A tyrosine on a helix, close to a strand available for backbone pairing, marked the binding site on the target, a DUF4262 domain-containing protein from Arthrobacter. The starting design, a 63-residue minibinder, laid its own strand along that one and set its helices against the surrounding surface. All structures and binding effects described here were computed, not measured.

Target sequence: MVEKTKLTIARYGWQLTMVEGGLFGPGFGYTAGLTERRHPELLVTGRDTQQTAGILHELVGIVLGRGHVLTAGMELPLHTREVYLAPLADPAPVLALAARIYRHRLRALQAVWVDDDGLLPWEQQVSDARAQPLYGAPPGPEP

Starting binder sequence: MRFAEFASSGASTEREREELLELLKRLAENTTFVRRDDDGDDGEGETIISEEDFIALFADLLN

Computed backbone of the complex, before any changes:
Amino acid sequence: MVEKTKLTIARYGWQLTMVEGGLFGPGFGYTAGLTERRHPELLVTGRDTQQTAGILHELVGIVLGRGHVLTAGMELPLHTREVYLAPLADPAPVLALAARIYRHRLRALQAVWVDDDGLLPWEQQVSDARAQPLYGAPPGPEP
Amino acid sequence: MRFAEFASSGASTEREREELLELLKRLAENTTFVRRDDDGDDGEGETIISEEDFIALFADLLN
Repeated sequence: MVEKTKLTIARYGWQLTMVEGGLFGPGFGYTAGLTERRHPELLVTGRDTQQTAGILHELVGIVLGRGHVLTAGMELPLHTREVYLAPLADPAPVLALAARIYRHRLRALQAVWVDDDGLLPWEQQVSDARAQPLYGAPPGPEP
Repeated sequence: MRFAEFASSGASTEREREELLELLKRLAENTTFVRRDDDGDDGEGETIISEEDFIALFADLLN
């Protein structure tokens, strides 16, 4: 699997890694390969394969296609949804396959999507943490 | 960027459906599905999915 992933990255510039969901919800997806460009990998949780691919493919197009650098704290109005880029303090347990390849080089941002009302999870009056599991840090309090 | 447009609004013409199908075939080649096992061993955790079954995950966009 690691060797297959390395070949995929070499051929396509990146891999979409979909972690299968359990009986109670959808899985999640993340990128492998952006570290080759000294860029954090990207993570989406709480959406199905179609929706995850939409978000990650658009973000990858910005990074690999346009050569832009995405950083923690950015808000991006994607075609599918607005996302906030939340940094992961400990990406290896979540992005396990990418961690086997990149080890200590691995960094990651979670693309945290807005709900149907345009709200991020920490802006919702009543939130369900299971709807979008957060591994990235939300923004700190305003001074 | 063309895939992001389809992901947002779907493909509504025969030409658009053919274009999206070609994009999905390429995406299938760079997508890996991983089982989330309690064992923590990645080496045996891959789920092999056919191109046809992968494309079916996007059926809402093709109709």

Each mutant carried substitutions in the binder and was compared with its parent, the best design up to that point.

## Mutant 1: S8F/E29K/E46D

In the first helix, S8 hydrogen-bonded to the backbone of target H79. In the second, E29 hydrogen-bonded to target Y12, while loop residue E46 formed a salt bridge with target K4. Placed in the parent, these substitutions shifted predicted binding sharply for the worse. F8 lay against target Q51 and T80, and K29 still touched Y12, but both hydrogen bonds and the salt bridge were gone. Any of those losses could have contributed.

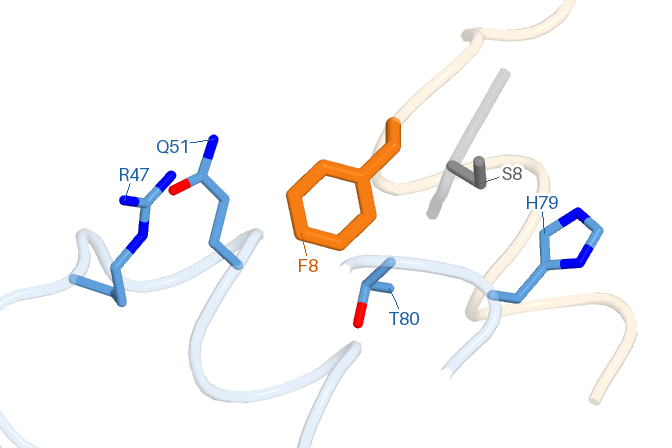
S8F near target R47, Q51, H79 and T80, with the old side chain gray, the new one orange and target residues blue. Each close-up shows one of several predicted models, with close polar atoms joined by dashes; the description keeps to bonds found in a majority of the models.

## Mutant 2: S8V/F33S/D60N

S8 rested on target H79 and T80, strand residue F33 on target M18 and T49, and third-helix D60 grazed target Q50. The variant was predicted to bind far more weakly than the parent. N60 gained a hydrogen bond to Q50, but V8 lost the one to H79, and S33 hardly reached the target. Removing the aromatic ring was a plausible cost, though it was not isolated.

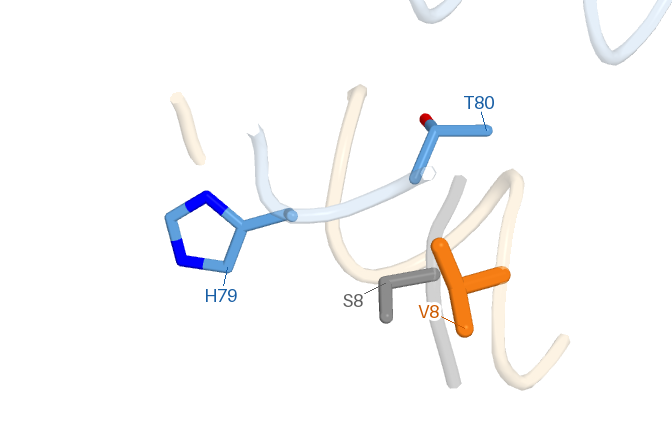
S8V beside target H79 and T80.

## Mutant 3: F3M

The ring of F3, in the first helix, sat against target A53 and H57. With methionine there, modelled binding worsened greatly. No reliable bound arrangement emerged, suggesting that a flexible chain could not replace a flat ring on this target helix.

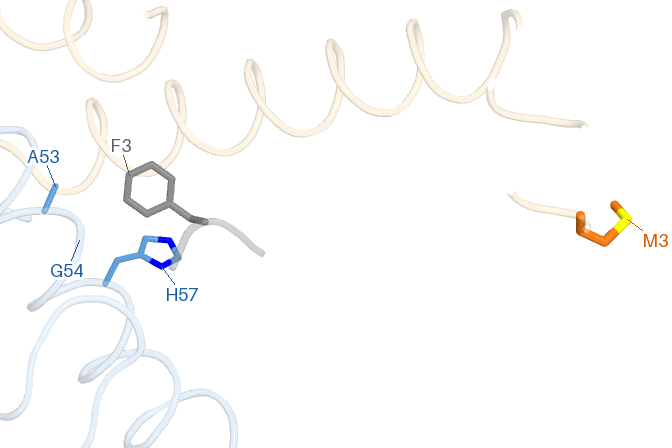
F3M overlaid on the parent's pose, with target A53, G54 and H57.

## Mutant 4: L27H

L27, in the second helix, only brushed target L16, A53 and H57. L27H severely weakened predicted binding, and the binder could not be placed with confidence. Such light contacts did not explain the loss; perhaps the polar ring disturbed the binder's own hydrophobic packing.

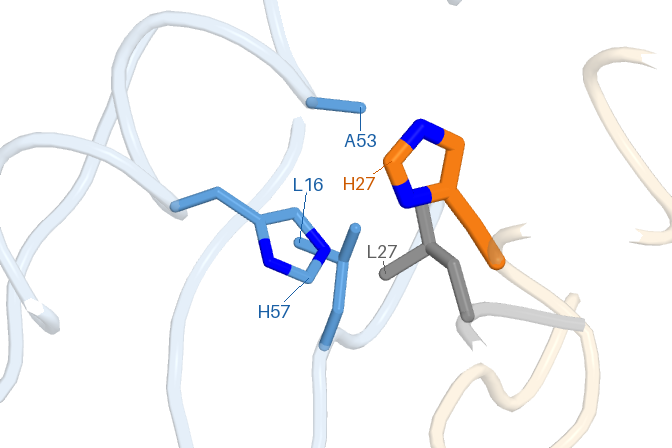
L27H near target L16, A53 and H57.

## Mutant 5: F3L/L27A/T32V

F3 and L27 both faced target A53 and H57. Strand residue T32 touched target M1, hydrogen-bonded to Q15 and paired its backbone with L16 and M18. The variant showed greatly reduced computed binding and gave no trustworthy complex. Shrinking two hydrophobic side chains may have mattered, so the valine could not be judged separately.

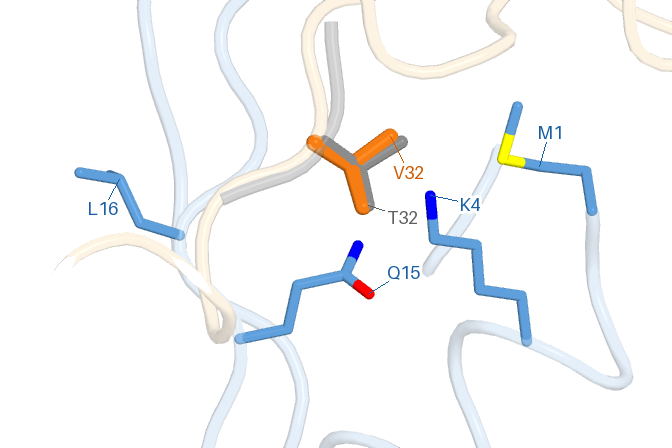
T32V among target M1, K4, Q15 and L16.

## Mutant 6: F33Y

F33 lay against target M18 and T49. Adding a hydroxyl to its ring moved predicted binding a long way in the unfavorable direction. Y33 kept M18 but met target E20 instead of T49. Binder R35 gained a salt bridge to E20, while binder E46 lost its bridge to target K4. The larger, more polar ring apparently forced a costly rearrangement.

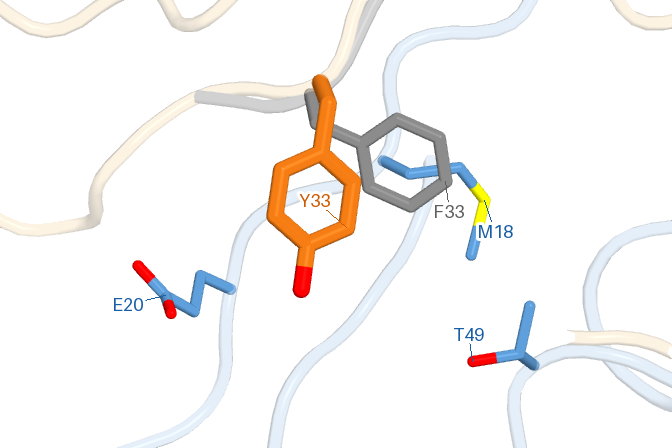
F33Y with target M18, E20 and T49.

## Mutant 7: S8D/R36S/L61I

S8 bonded to target H79, loop residue R36 skimmed target V19 through G22 and F28, and third-helix L61 touched target Q50. Against the parent, this variant was expected to bind much more weakly. S36 gained hydrogen bonds to the backbone of target E20 and I61 kept Q50, but D8 lost H79. Aspartate's inability to donate a side-chain hydrogen bond was one possible cause.

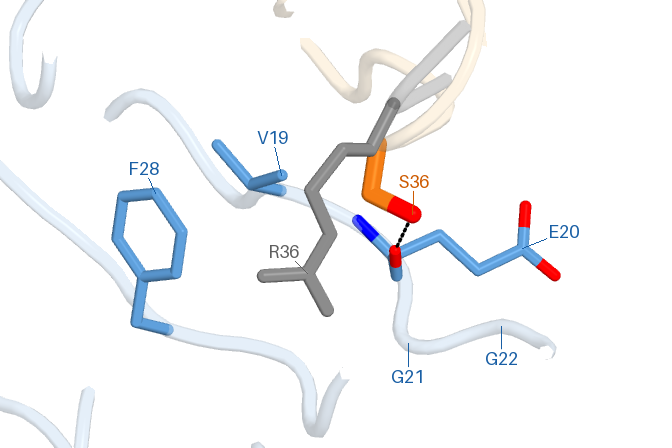
R36S beside target V19, E20, G21, G22 and F28.

## Mutant 8: D42V

Loop residue D42 formed a salt bridge with target R100. When it became valine, predicted binding held about level, and the parent was kept. V42 settled against target A96 instead. Either the bridge was worth little, as is common for exposed charges, or the new nonpolar contact offset its loss.

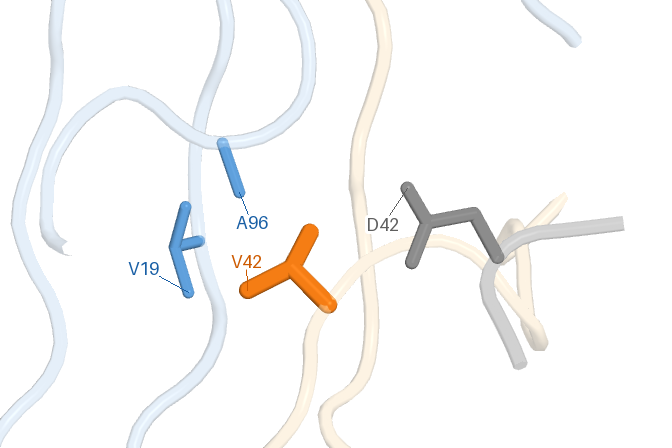
D42V near target V19 and A96, with the parent overlaid on the mutant's pose.

## Mutant 9: F33R

F33 offered a nonpolar face to target M18 and T49. F33R weakened modelled binding drastically, leaving no dependable placement. Together with the serine and tyrosine mutants, this suggested that the position was poorly suited to polar groups.

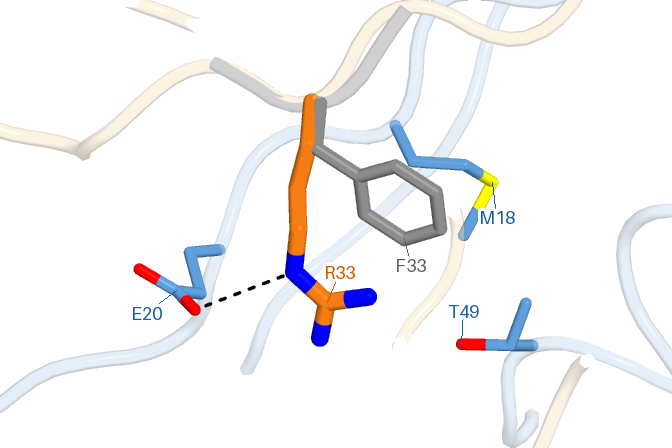
F33R with target M18, E20 and T49.

## Mutant 10: E46D

E46 lay along target M1 and K4 and paired with the lysine's charge. The E46D variant showed much reduced predicted binding. D46 scarcely reached M1 and made no salt bridge. Since aspartate kept the charge but was a methylene shorter, reach was the likely problem. This substitution alone could also have accounted for the first mutant's result.

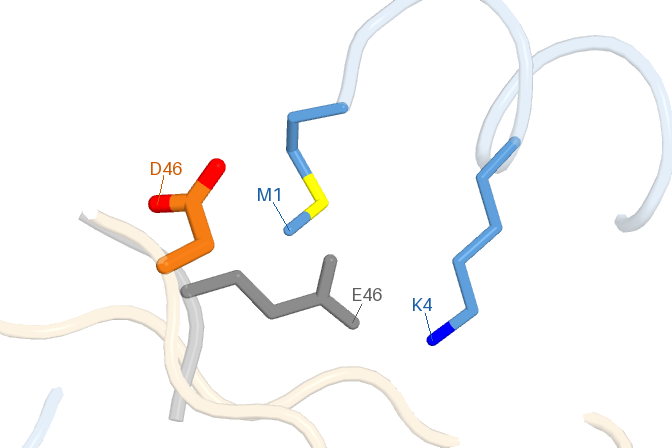
E46D beside target M1 and K4.

## Mutant 11: F3S/N30L/F58S

F3 touched target A53 and H57, and third-helix F58 touched target Q50 and A53. N30, in the second helix, leaned on target Y12 and hydrogen-bonded to the backbones of W14 and L16. Introduced together, the substitutions shifted computed binding steeply downward. No convincing complex formed, plausibly because two rings and a hydrogen-bonding amide disappeared at once.

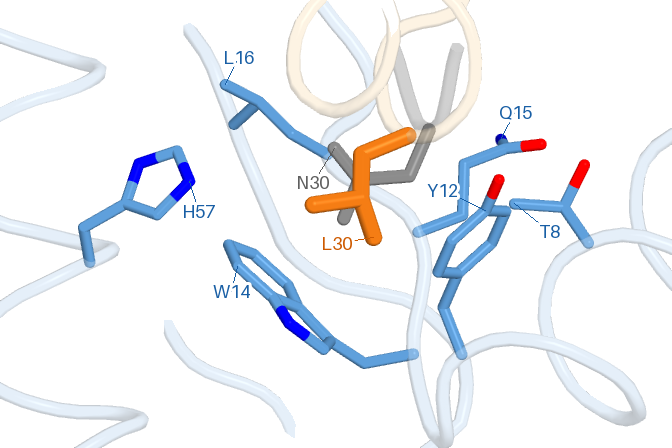
N30L among target T8, Y12, W14, Q15, L16 and H57.

## Mutant 12: N30Q

N30 met target Y12, W14 and L16 just before the binder's strand began. Compared with the parent, the N30Q variant was predicted to bind more tightly, and it became the new parent. Q30 preserved those interactions, while binder R26 came to rest on target Y12 and binder L27 on target W14. Binder T47 lost its hold on target E20. The longer amide probably let the second helix seat better without giving up its hydrogen bonds.

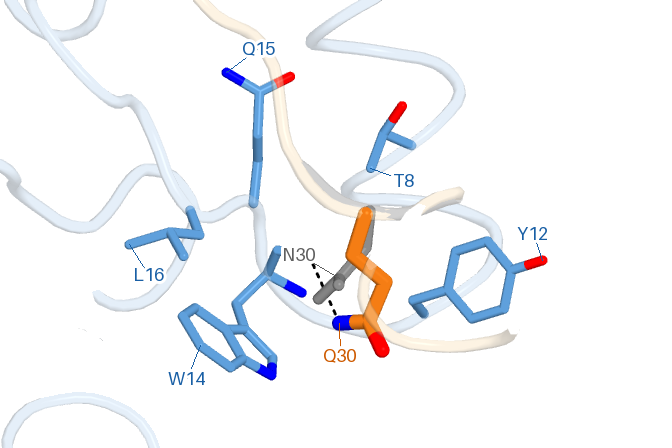
N30Q among target T8, Y12, W14, Q15 and L16.

## Mutant 13: E5D/L27G/T32A

In the new parent, first-helix E5 grazed target H79, L27 touched target W14, and T32 engaged target M1 and Q15. With all three shortened, predicted binding worsened greatly and the binder's position became uncertain. Glycine may have loosened the helix, and alanine favors strands less than threonine does, but their effects were not separated.

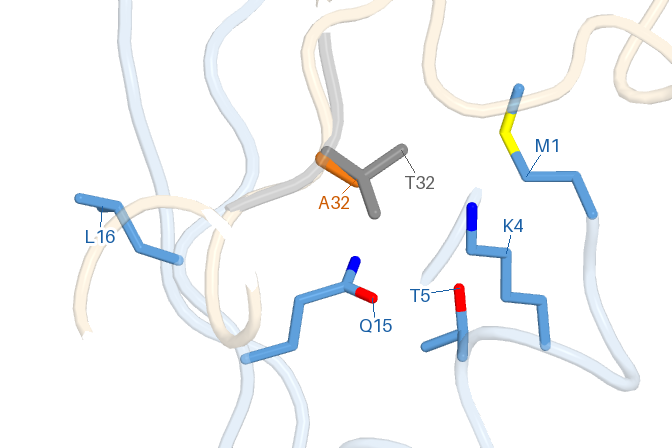
T32A among target M1, K4, T5, Q15 and L16.

## Mutant 14: D38E/E46P/F58L

Loop residue D38 brushed target F24, E46 bridged to target K4, and F58 covered target T49, Q50 and A53. The substitutions greatly weakened computed binding, with no credible complex to inspect. Proline could not supply the salt bridge, and leucine offered less surface than phenylalanine; either might have been responsible.

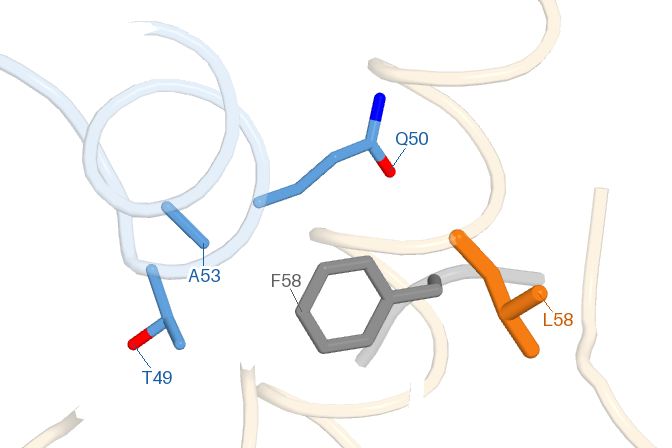
F58L overlaid on the parent's pose, with target T49, Q50 and A53.

## Mutant 15: Q30G

Q30 lay against target Y12 and bonded to the backbones of target W14 and L16. The Q30G variant showed far poorer predicted binding and no well-defined bound position. Glycine removed the amide shared by asparagine and glutamine, and probably also made the junction of helix and strand too flexible.

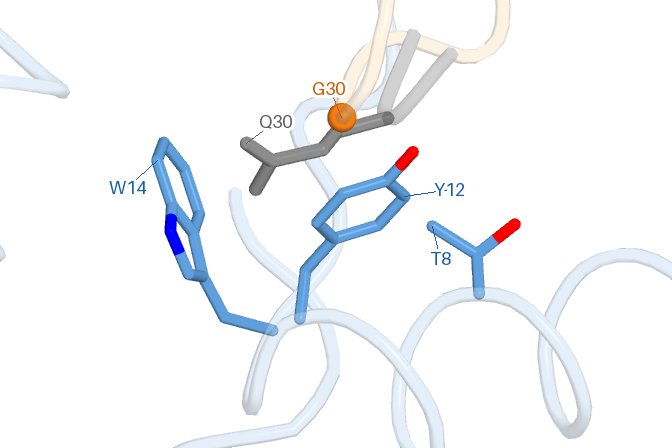
Q30G near target T8, Y12 and W14.

## Mutant 16: A4G/A7V/T32I

In the first helix, A4 touched target E58 and H79, and A7 just reached target G54 and T80. T32 contacted target M1 and hydrogen-bonded to Q15. Placed in the parent, these substitutions shifted predicted binding favorably, and all were kept.

V7 nestled against target Q50, Q51 and G54, while G4 made only faint contact. I32 gave up the Q15 hydrogen bond but retained the backbone pairing and spread across target M1, Q15 and T17. Added nonpolar packing was the likely benefit, although no single substitution could be credited.

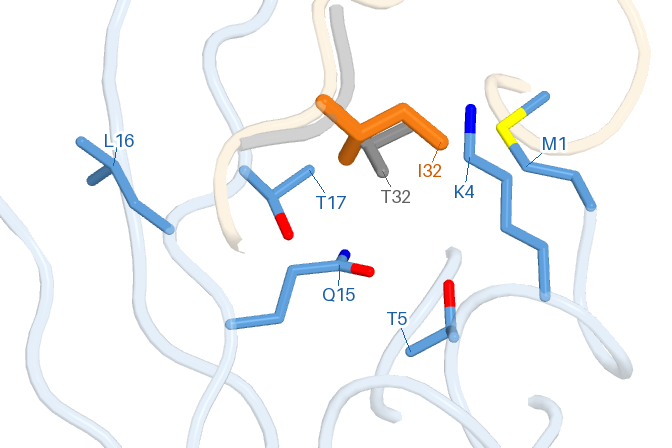
T32I among target M1, K4, T5, Q15, L16 and T17.

## The final design and what the target favored

The best design carried A4G/A7V/N30Q/T32I. It was predicted to bind far better than the starting design, with a confidently modelled interface.

Final binder sequence: MRFGEFVSSGASTEREREELLELLKRLAEQTIFVRRDDDGDDGEGETIISEEDFIALFADLLN

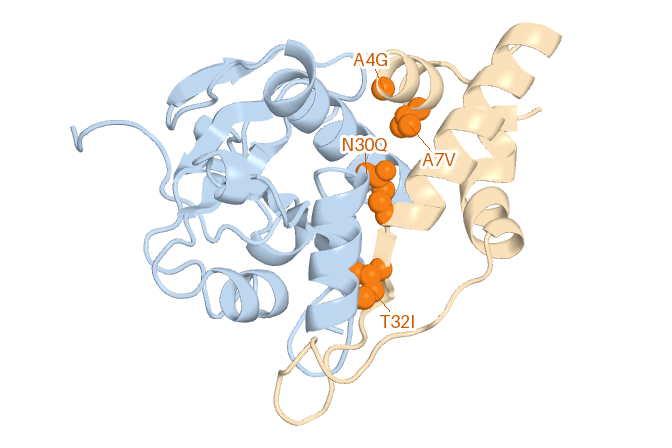
The final complex, with the target pale blue, the binder pale orange and side chains that differ from the start as orange spheres.

The predictions favored a binder strand paired, through positions 30, 32 and 34, with the backbone of target L16, M18 and E20. Binder position 30 called for an amide beside target Y12 and W14, preferably glutamine. Phenylalanine was preferred at 33, against target M18, and at 3, against target A53 and H57. Leucine suited 27, and position 46 appeared to need glutamate's reach to target K4.

Evidence from combined substitutions was less certain, but it supported branched nonpolar side chains at binder positions 7 and 32, a hydrogen-bonding serine at 8 and phenylalanine at 58. Position 42 tolerated losing its charge. The predictions argued against polar replacements at 27 or 33, removing the ring at 3, stripping the side chain from 30 and shortening the acid at 46.